Nanobody design against a phage tail assembly chaperone

The target is the phage tail assembly chaperone protein (TAC) from Thermoactinomycetaceae.

Target sequence: MANKQAGYVSIKLDKQRKFKYTFNALVELEDILGKGFGQMEGNFKMKDLRSIVWAGLIHESPDLTVEEAGDLIDQAESIEAVAKAATEAIEMTVGNKKK

Starting nanobody, numbered sequentially along the chain: QVQLVESGGGLVQAGGSLRLSCAASGRTSSIIETGWFRQAPGKERDIVAAISATGAYTYYADSVKGRFTISRDNAKNTVYLQMNSLKPEDTAVYYCNAYSIDILGFSFRTSWGQGTQVTVSS

This is the structural model for those sequences.
């Protein structure tokens, strides 16, 4: 299913898609989610999840909107499956060496 | 889930320089942003500088612009604060902070180091 050496994780949405977090996708994601400047911990909102999904898909769907990524989440087996696949794909990209 | 260890503090004369390091371990892939904060006696902890995980953006407080530089070395999971032209008013405990996303836990998290003292004498 996933080719972890190629840096992607497969996820079933409307069809089988590949999560991959390119450097540019991570930059976009940081701009959306970052700039906390030491702000408080907070609850994760569904708009955050759709931004994460969007960033993971734009490598092969460059015209995808964040709203469309939200529609794709509705078609997933579960939100937890989406979250797990995105987590794995991000870990592949940033090279988390500690396990 | 993320541990931070600061180093590099010390005593320095006004006009001198120091370089602080913040080494991150644990789930470092979850970090979105790392920053330096400082707290002088009797004052609140204030932001000094911040850098995104990719390095695509940085932020500096007005009081340190032109004197301090934040940078990162992702191979070492370490963020640096180069402090030049130090002034007695820079005296404080300096804390490293990481702002992280825990996708599986559906939460944003912050982590703080224990701090490193910087003392600038006249």
């Amino acid at each position: 299913m996933a080719n972890k050496q190629a840096g992607y994780v497969s996820i079933k949405l409307d069809k089988q898609r590949k999560f991959k977090y390119t450097f540019n996708a991570l930059v976009e994601l940081e701009d959306i989610l970052g700039k906390g400047f030491g702000q408080m911990e907070g609850n994760f909102k569904m708009k955050d999840l759709r931004s994460i999904v969007w960033a993971g898909l734009i490598h092969e769907s460059p015209d995808l909107t964040v709203e469309e990524a939200g529609d794709l989440i509705d078609q997933a087996e579960s939100i937890e499956a989406v979250a797990k696949a995105a987590t794995e794909a991000i870990e592949m990209t940033v090279g988390n060496k500690k396990k | 889930q993320v541990q931070l260890v600061e180093s590099g503090g010390g005593l320095v004369q006004a006009g001198g320089s120091l370089r602080l390091s913040c080494a991150a371990s644990g789930r470092t892939s979850s970090i979105i942003e790392t920053g330096w904060f400082r707290q002088a006696p009797g004052k609140e902890r204030d932001i000094v500088a911040a850098i995104s995980a990719t390095g695509a953006y940085t932020y500096y407080a007005d009081s340190v612009k032109g004197r301090f530089t934040i940078s990162r070395d992702n191979a070492k999971n370490t963020v640096y604060l180069q402090m030049n032209s130090l002034k007695p008013e820079d005296t404080a405990v300096y804390y490293c902070n990481a702002y992280s996303i825990d996708i599986l836990g559906f939460s944003f998290r912050t982590s703080w180091g224990q701090g490193t003292q910087v003392t600038v004498s006249s």

All structures and outcomes here are computed, and none has been confirmed by experiment.

Trial 1 makes the replacements R27Y and E33Y in CDR1. Arg27 forms a salt bridge with target Glu91, and Glu33 hydrogen-bonds to the backbone of target Lys35, Gly36 and Phe37. Taken together, the two appear to favor binding in the model, and the variant becomes the parent, the running best on which trials are built. Tyr27 hydrogen-bonds to Glu91, while Tyr33 rests against target Gly34 and Phe37. A ring may suit this exposed loop better than a buried charge, though either replacement could be responsible.

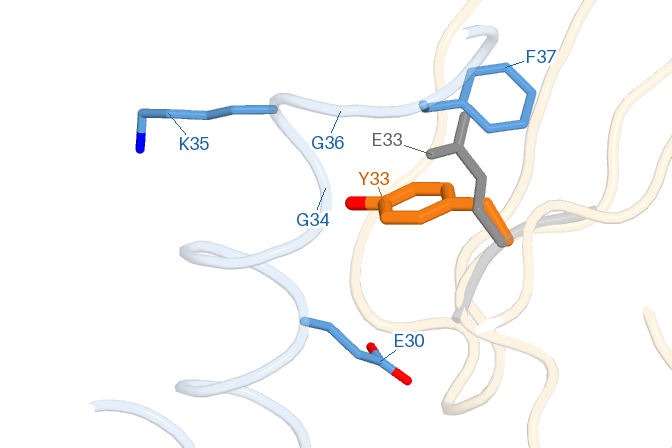
E33Y beside target Gly34, Gly36 and Phe37, with the old side chain gray, the new one orange and target residues blue. Throughout, dashed lines are the polar contacts of just the one model drawn; the description keeps to bonds found in a majority of the models.

Trial 2 tries I101L, G105R and S107E in CDR3. Ile101 lies against target Phe44, Ser107 grazes it, and Gly105 has no stable partner. When it comes to this trio, predicted binding gets much worse. No reliable complex emerges, so there are no new contacts to read. Losing glycine's flexibility may distort the loop.

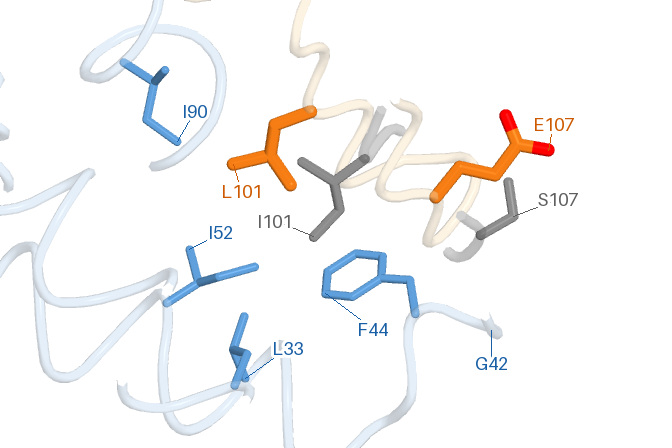
I101L and S107E near target Phe44 and Ile52.

Trial 3 combines Y27R, A53L and F108R. Tyr27 bonds to target Glu91, the Ala53 backbone bonds to target Glu30, and Phe108 sits against target Phe44 and Asp48. Predicted binding after these replacements is far weaker. Arg27 and Arg108 form salt bridges with Glu91 and Asp48, and Leu53 reaches target Val94. Those gains may not repay the loss of ring packing on Phe44.

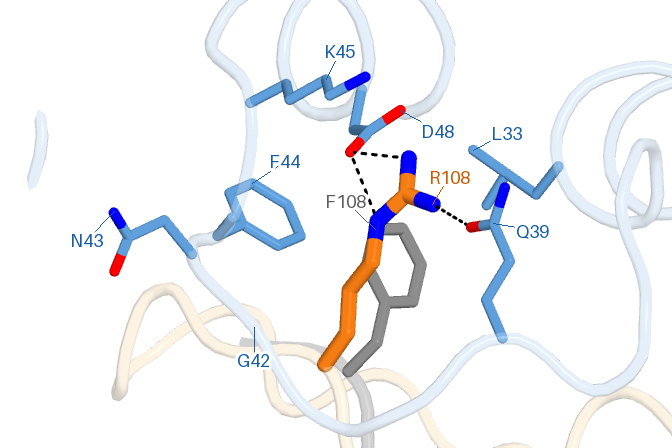
F108R among target Gln39, Gly42, Phe44 and Asp48.

Trial 4 makes Y33E, T54S and Y99F. Tyr33 touches target Gly34 and Phe37, Thr54 in CDR2 fits against target Phe23, Leu26, Val27 and Glu30, and Tyr99 in CDR3 bonds to the target's Gly36 backbone. The computed verdict is detrimental. Glu33 regains its backbone bonds, but Ser54 packs only against Phe23, while still bonding to Glu30. Phe99 loses its hydrogen bond and meets target Met40. The missing methyl and hydroxyl groups are both plausible costs.

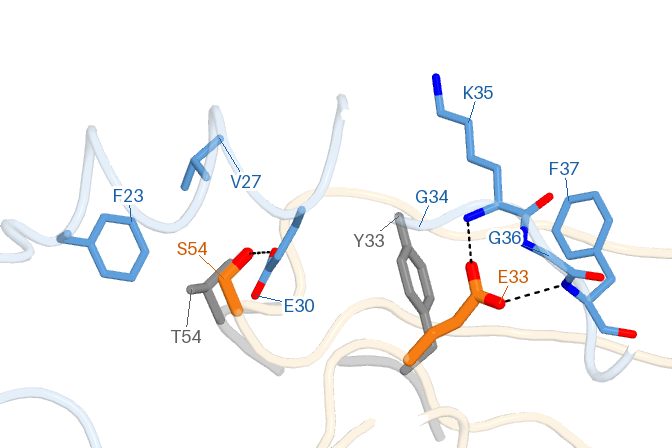
T54S and Y33E with target Phe23, Val27, Glu30 and Phe37.

Trial 5 pairs Y57M with F108L. Tyr57 in CDR2 covers target Val27, Glu30 and Asp31, and Phe108 contacts target Phe44 and Asp48. As a pair, these replacements are predicted to disfavor binding. Met57 lets go of Val27, and Leu108 loses Asp48 while gaining a backbone bond to target Gly42. Both remain hydrophobic, but probably cover less surface than the rings do.

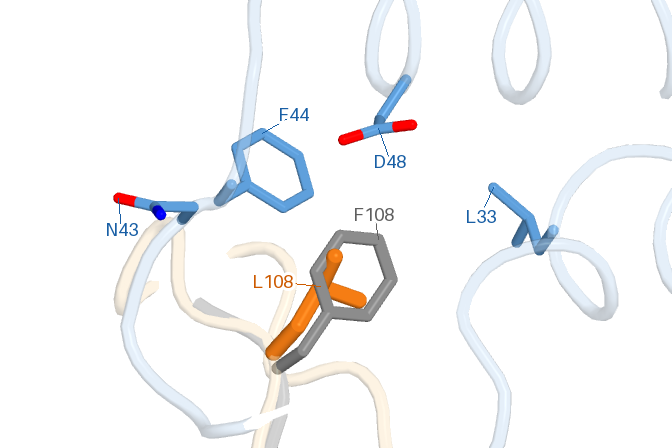
F108L beside target Phe44 and Asp48.

Trial 6 introduces S29I, L104F and F106M. Ser29 touches target Val94, Leu104 lies along target Ala83, Lys84 and Thr87, and Phe106 nestles among target Phe44, Ile79, Glu80 and Ala83. For this set, modelled binding gets far worse. The model cannot place the nanobody with confidence. The CDR3 tip may need a particular shape as well as hydrophobicity.

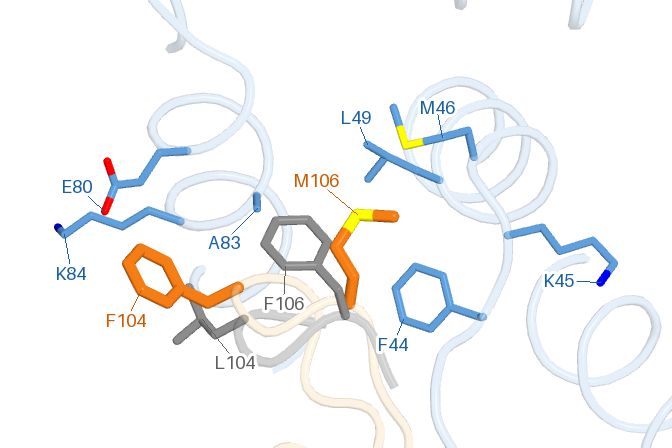
F106M and L104F near target Phe44, Ala83 and Lys84.

Trial 7 tests L104Y and R109K. Leu104 rests on the target helix at Ala83, Lys84 and Thr87, while Arg109 only brushes target Glu41. Binding afterward is predicted to be much weaker. The docking is uncertain. Both aromatic replacements tried at 104 accompany large losses, suggesting limited room, although neither is tested alone.

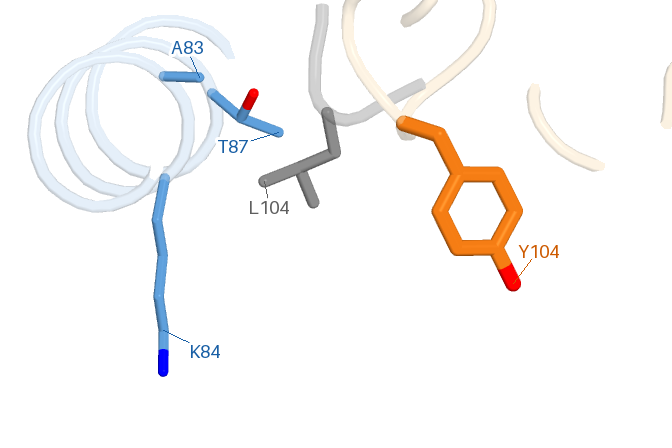
L104Y laid onto the parent's pose, beside target Ala83, Lys84 and Thr87.

Trial 8 makes Y99N and I103P. Tyr99 contacts target Gly36 and Phe37, and Ile103 contacts target Ile52 and Ala83. The predicted verdict is strongly detrimental. No dependable pose is found. Asparagine has less reach than tyrosine, and proline may bend the loop away from its hydrophobic partners.

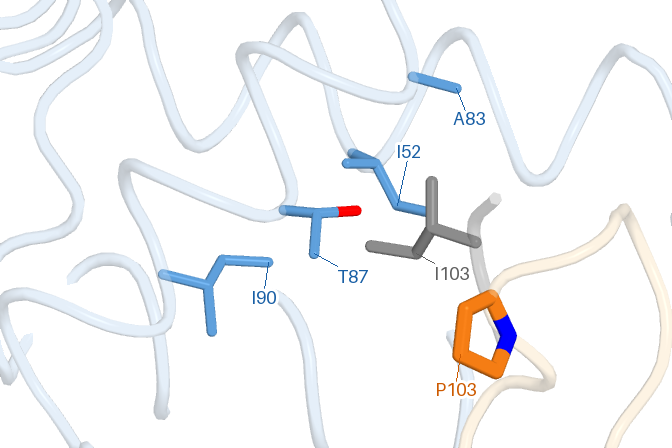
I103P laid onto the parent's pose, near target Ile52 and Ala83.

Trial 9 makes S107T and T110D. Ser107 skims target Phe44, and Thr110 skims target Gln39 and Glu41. Together, the replacements appear to disfavor binding heavily in the model. The pose becomes unreliable, which such faint contacts do not explain. Repulsion between Asp110 and Glu41 is one possibility.

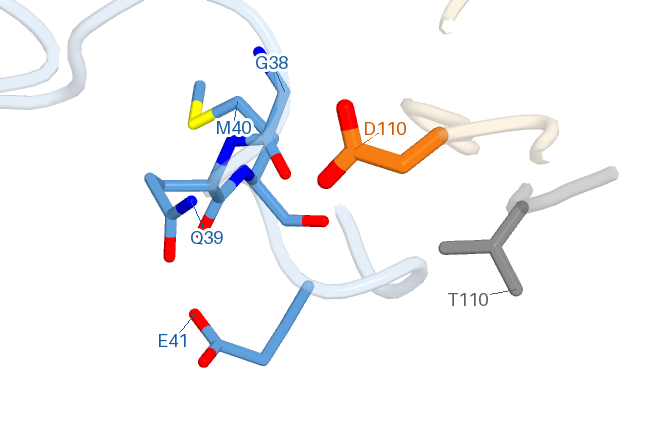
T110D near target Gln39 and Glu41.

Trial 10 combines I32D, Y57P and Y99A. Ile32 touches target Glu30 and Leu33, Tyr57 spans target Val27, Glu30 and Asp31, and Tyr99 meets target Gly36 and Phe37. With these three, predicted binding gets much worse. No trustworthy arrangement results. Removing two rings and placing an acid beside Glu30 could each contribute.

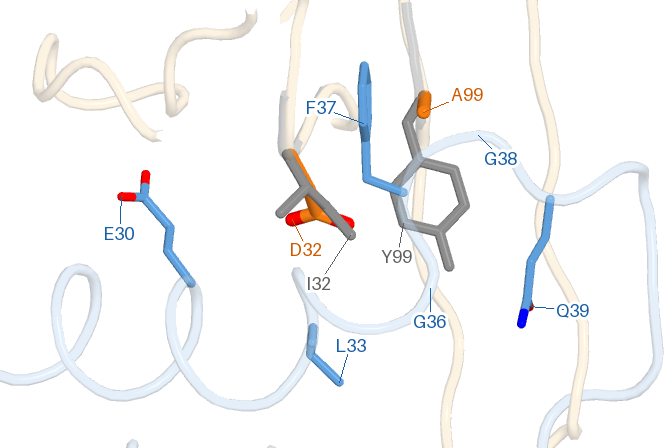
Y99A and I32D laid onto the parent's pose, with target Glu30, Leu33, Gly36 and Phe37.

Trial 11 tries Y27G and A56L. Tyr27 bonds to target Glu91, and Ala56 in CDR2 touches target Val27. Expected binding after the change is far weaker. The model settles on no clear complex. Glycine cannot supply the side-chain bond, and leucine may be too long for the space beside Val27.

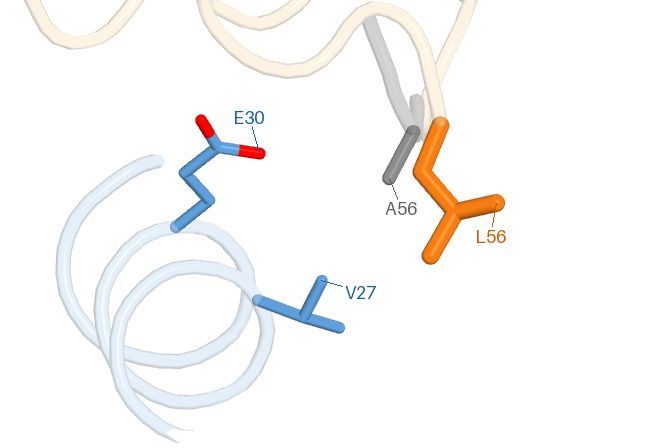
A56L beside target Val27 and Glu30.

Trial 12 makes I32L and Y33T. Ile32 presses on target Glu30 and Leu33, and Tyr33 on target Gly34 and Phe37. The modelled verdict is a large loss. The nanobody shifts, leaving Leu32 just brushing Glu30 and Thr33 touching only Phe37, which framework Ile47 no longer reaches. These CDR1 side chains may help set the nanobody's orientation.

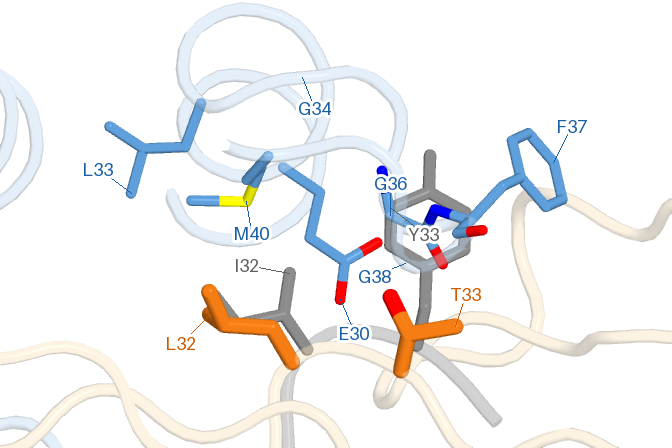
Y33T and I32L near target Glu30, Leu33, Gly34 and Phe37.

Trial 13 introduces Y59D and Y99R. Tyr59 in CDR2 has no lasting target contact, while Tyr99 bonds to the target's Gly36 backbone and touches Phe37. Taken as a pair, they are predicted to favor binding, and this variant becomes the parent. Asp59 bonds to the target's Phe37 backbone, and Arg99 to the backbone of target Gln39, Glu41 and Gly42. The nanobody's Tyr33 now takes up a bond to Gly36. Arginine's long reach and multiple donors probably suit the loop's exposed carbonyls, though Asp59 may share the credit.

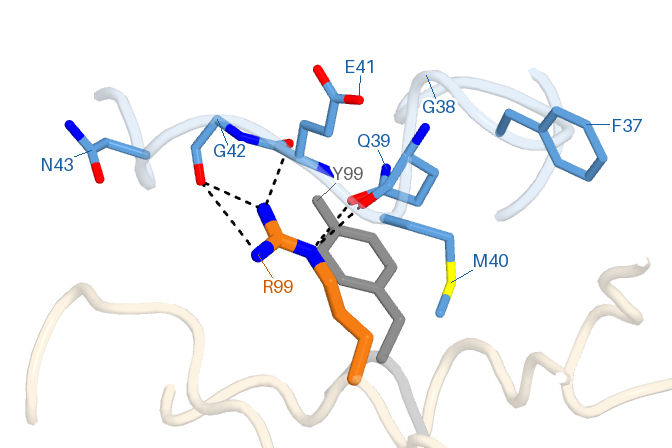
Y99R alongside target Gln39, Met40, Glu41 and Gly42.

Trial 14 makes A56V, N97M and F108Y. Ala56 touches target Val27, Asn97 in CDR3 touches target Met40, and Phe108 meets target Asn43, Phe44 and Asp48. When it comes to this combination, predicted binding gets better, and all three carry forward into the new parent. Val56 also reaches target Phe23, Met97 gives Met40 a nonpolar neighbor, and Tyr108 keeps its ring on Phe44 while hydrogen-bonding to Asp48. Each plausibly refines an existing contact, but their shares are unknown.

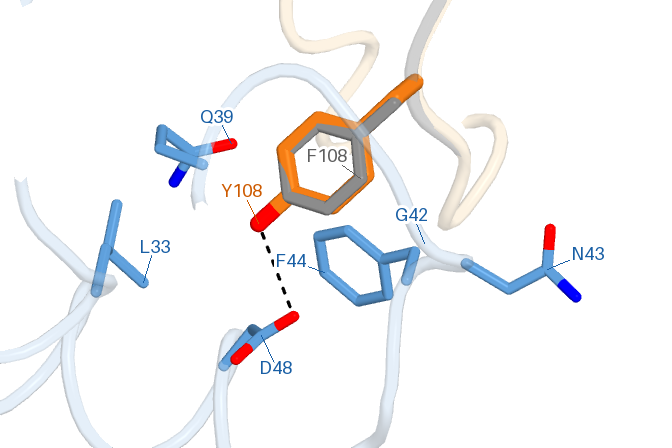
F108Y with target Asn43, Phe44 and Asp48.

Trial 15 tests Y33L, S52H and F106M. Tyr33 contacts target Lys35, Gly36, Gln39 and Met40, and Ser52 in CDR2 bonds to target Glu30. Phe106 fills a pocket of target Phe44, Met46, Leu49, Ile79 and Ala83. Binding after these replacements is computed to be much weaker. The nanobody moves: Leu33 finds no stable partner, His52 loses the hydrogen bond, and Met106 retains only Phe44 and Met46. Three anchors seem to loosen at once.

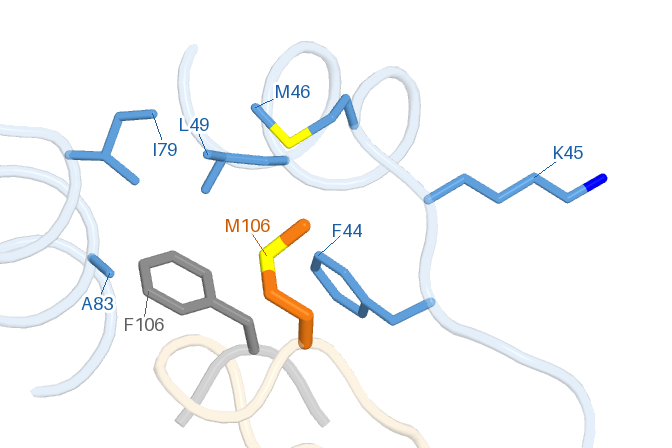
F106M among target Phe44, Met46, Leu49, Ile79 and Ala83.

Trial 16 combines G26L, Y57K and Y108N. Gly26 in CDR1 makes no consistent contact, Tyr57 covers target Val27, Glu30, Asp31 and Lys35, and Tyr108 engages target Asn43, Phe44 and Asp48. The predicted verdict is severely detrimental. In a displaced pose, Leu26 remains unengaged, Lys57 forms a salt bridge with Asp31, and Asn108 hardly reaches the target. One charge pair apparently cannot replace two broad rings.

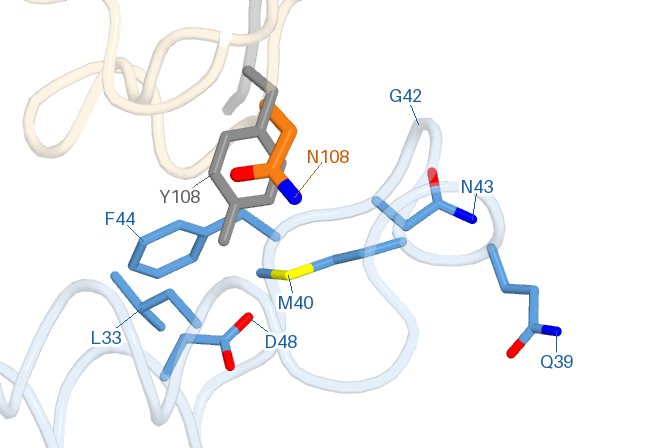
Y108N near target Gly42, Asn43, Phe44 and Asp48.

Trial 17 pairs Y57H with F106I. Tyr57 lies across target Val27, Glu30, Asp31 and Lys35, and Phe106 occupies the pocket between target Phe44 and Ala83. Together, these are predicted to disfavor binding strongly. The placement is too uncertain to interpret. Isoleucine, like methionine, may fill the pocket less well than phenylalanine, and histidine offers a smaller ring than tyrosine.

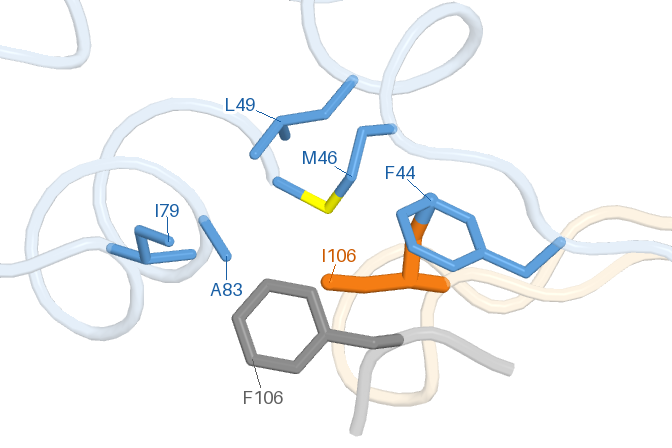
F106I with target Phe44, Met46, Leu49, Ile79 and Ala83.

Trial 18 makes Y57N and D59I. Tyr57 contacts target Val27, Glu30, Asp31 and Lys35, while Asp59 touches target Gly36 and bonds to the Phe37 backbone. Here, expected binding gets far worse. The nanobody slides, with Asn57 bonding only to Asp31 and Ile59 merely resting on Phe37. The loss of broad packing and of a backbone bond likely unsettles CDR2.

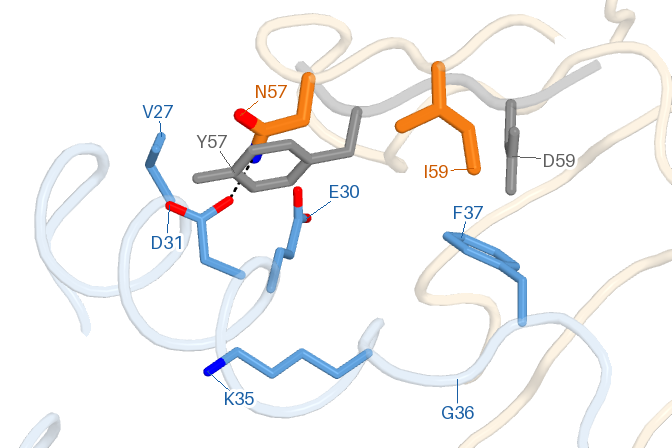
Y57N and D59I near target Val27, Asp31, Gly36 and Phe37.

Trial 19 tries R99N and Y108F. Arg99 bonds to the backbone of target Gln39, Glu41 and Gly42, and Tyr108 bonds to target Asp48. Predicted binding after this pair is much weaker. Asn99 bonds instead to the backbone of target Gly38 and Met40. Phe108 still packs well and gains a backbone bond to Gly42, but cannot hydrogen-bond to Asp48. Since phenylalanine also occupies 108 in earlier parents, the shortened side chain at 99 may be the larger cost.

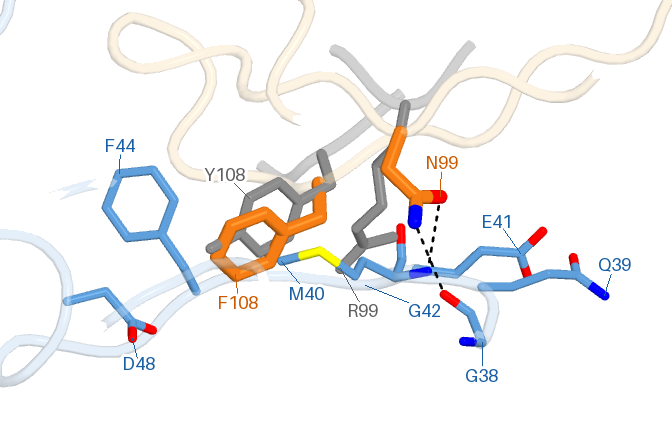
Y108F and R99N with target Gln39, Met40, Glu41, Gly42 and Asp48.

The best design overall comes from trial 14 and carries R27Y, E33Y, A56V, Y59D, N97M, Y99R and F108Y. It is predicted to bind far better than the starting nanobody, with a confidently modelled interface.

Final sequence: QVQLVESGGGLVQAGGSLRLSCAASGYTSSIIYTGWFRQAPGKERDIVAAISATGVYTDYADSVKGRFTISRDNAKNTVYLQMNSLKPEDTAVYYCMARSIDILGFSYRTSWGQGTQVTVSS

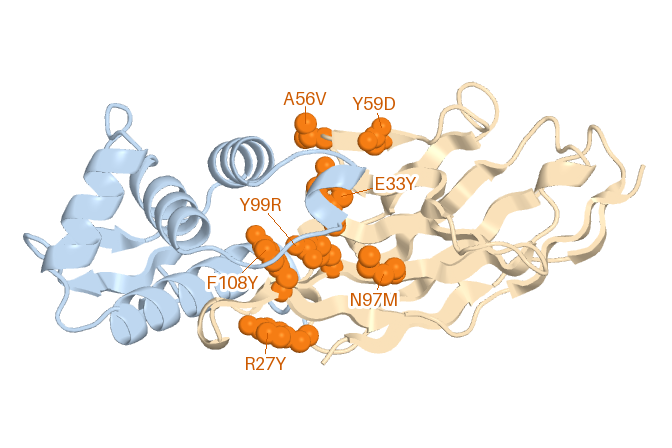
The final complex, with the target pale blue, the nanobody pale orange and side chains that differ from the start as orange spheres.

Because the replacements come in groups, preferences at single positions remain inferences. On the target's hydrophobic surface around Phe44, Ile52 and Ala83, the predictions favor aliphatic nanobody residues at Ile101, Ile103 and Leu104, with the ring of Phe106 in the pocket. Beside them, Tyr108 supplies both a ring for target Phe44 and a hydroxyl for target Asp48.

Along the target stretch from Gly36 to Gly42, the predictions favor side chains that bond to the backbone, namely Tyr33, Asp59 and the long Arg99, with Met97 against target Met40. At the target helix bearing Phe23, Val27 and Glu30, they favor small hydroxyl residues at Ser52 and Thr54, a compact Val56 and the broad ring of Tyr57. The nanobody's Tyr27 adds a bond to target Glu91.

The predictions argue against giving up the rings at nanobody positions 33, 57, 106 and 108, even where a salt bridge is gained. They also discourage a short side chain at 99, an aromatic at 104, proline at 57 or 103, and acids placed next to the target's Glu30 or Glu41.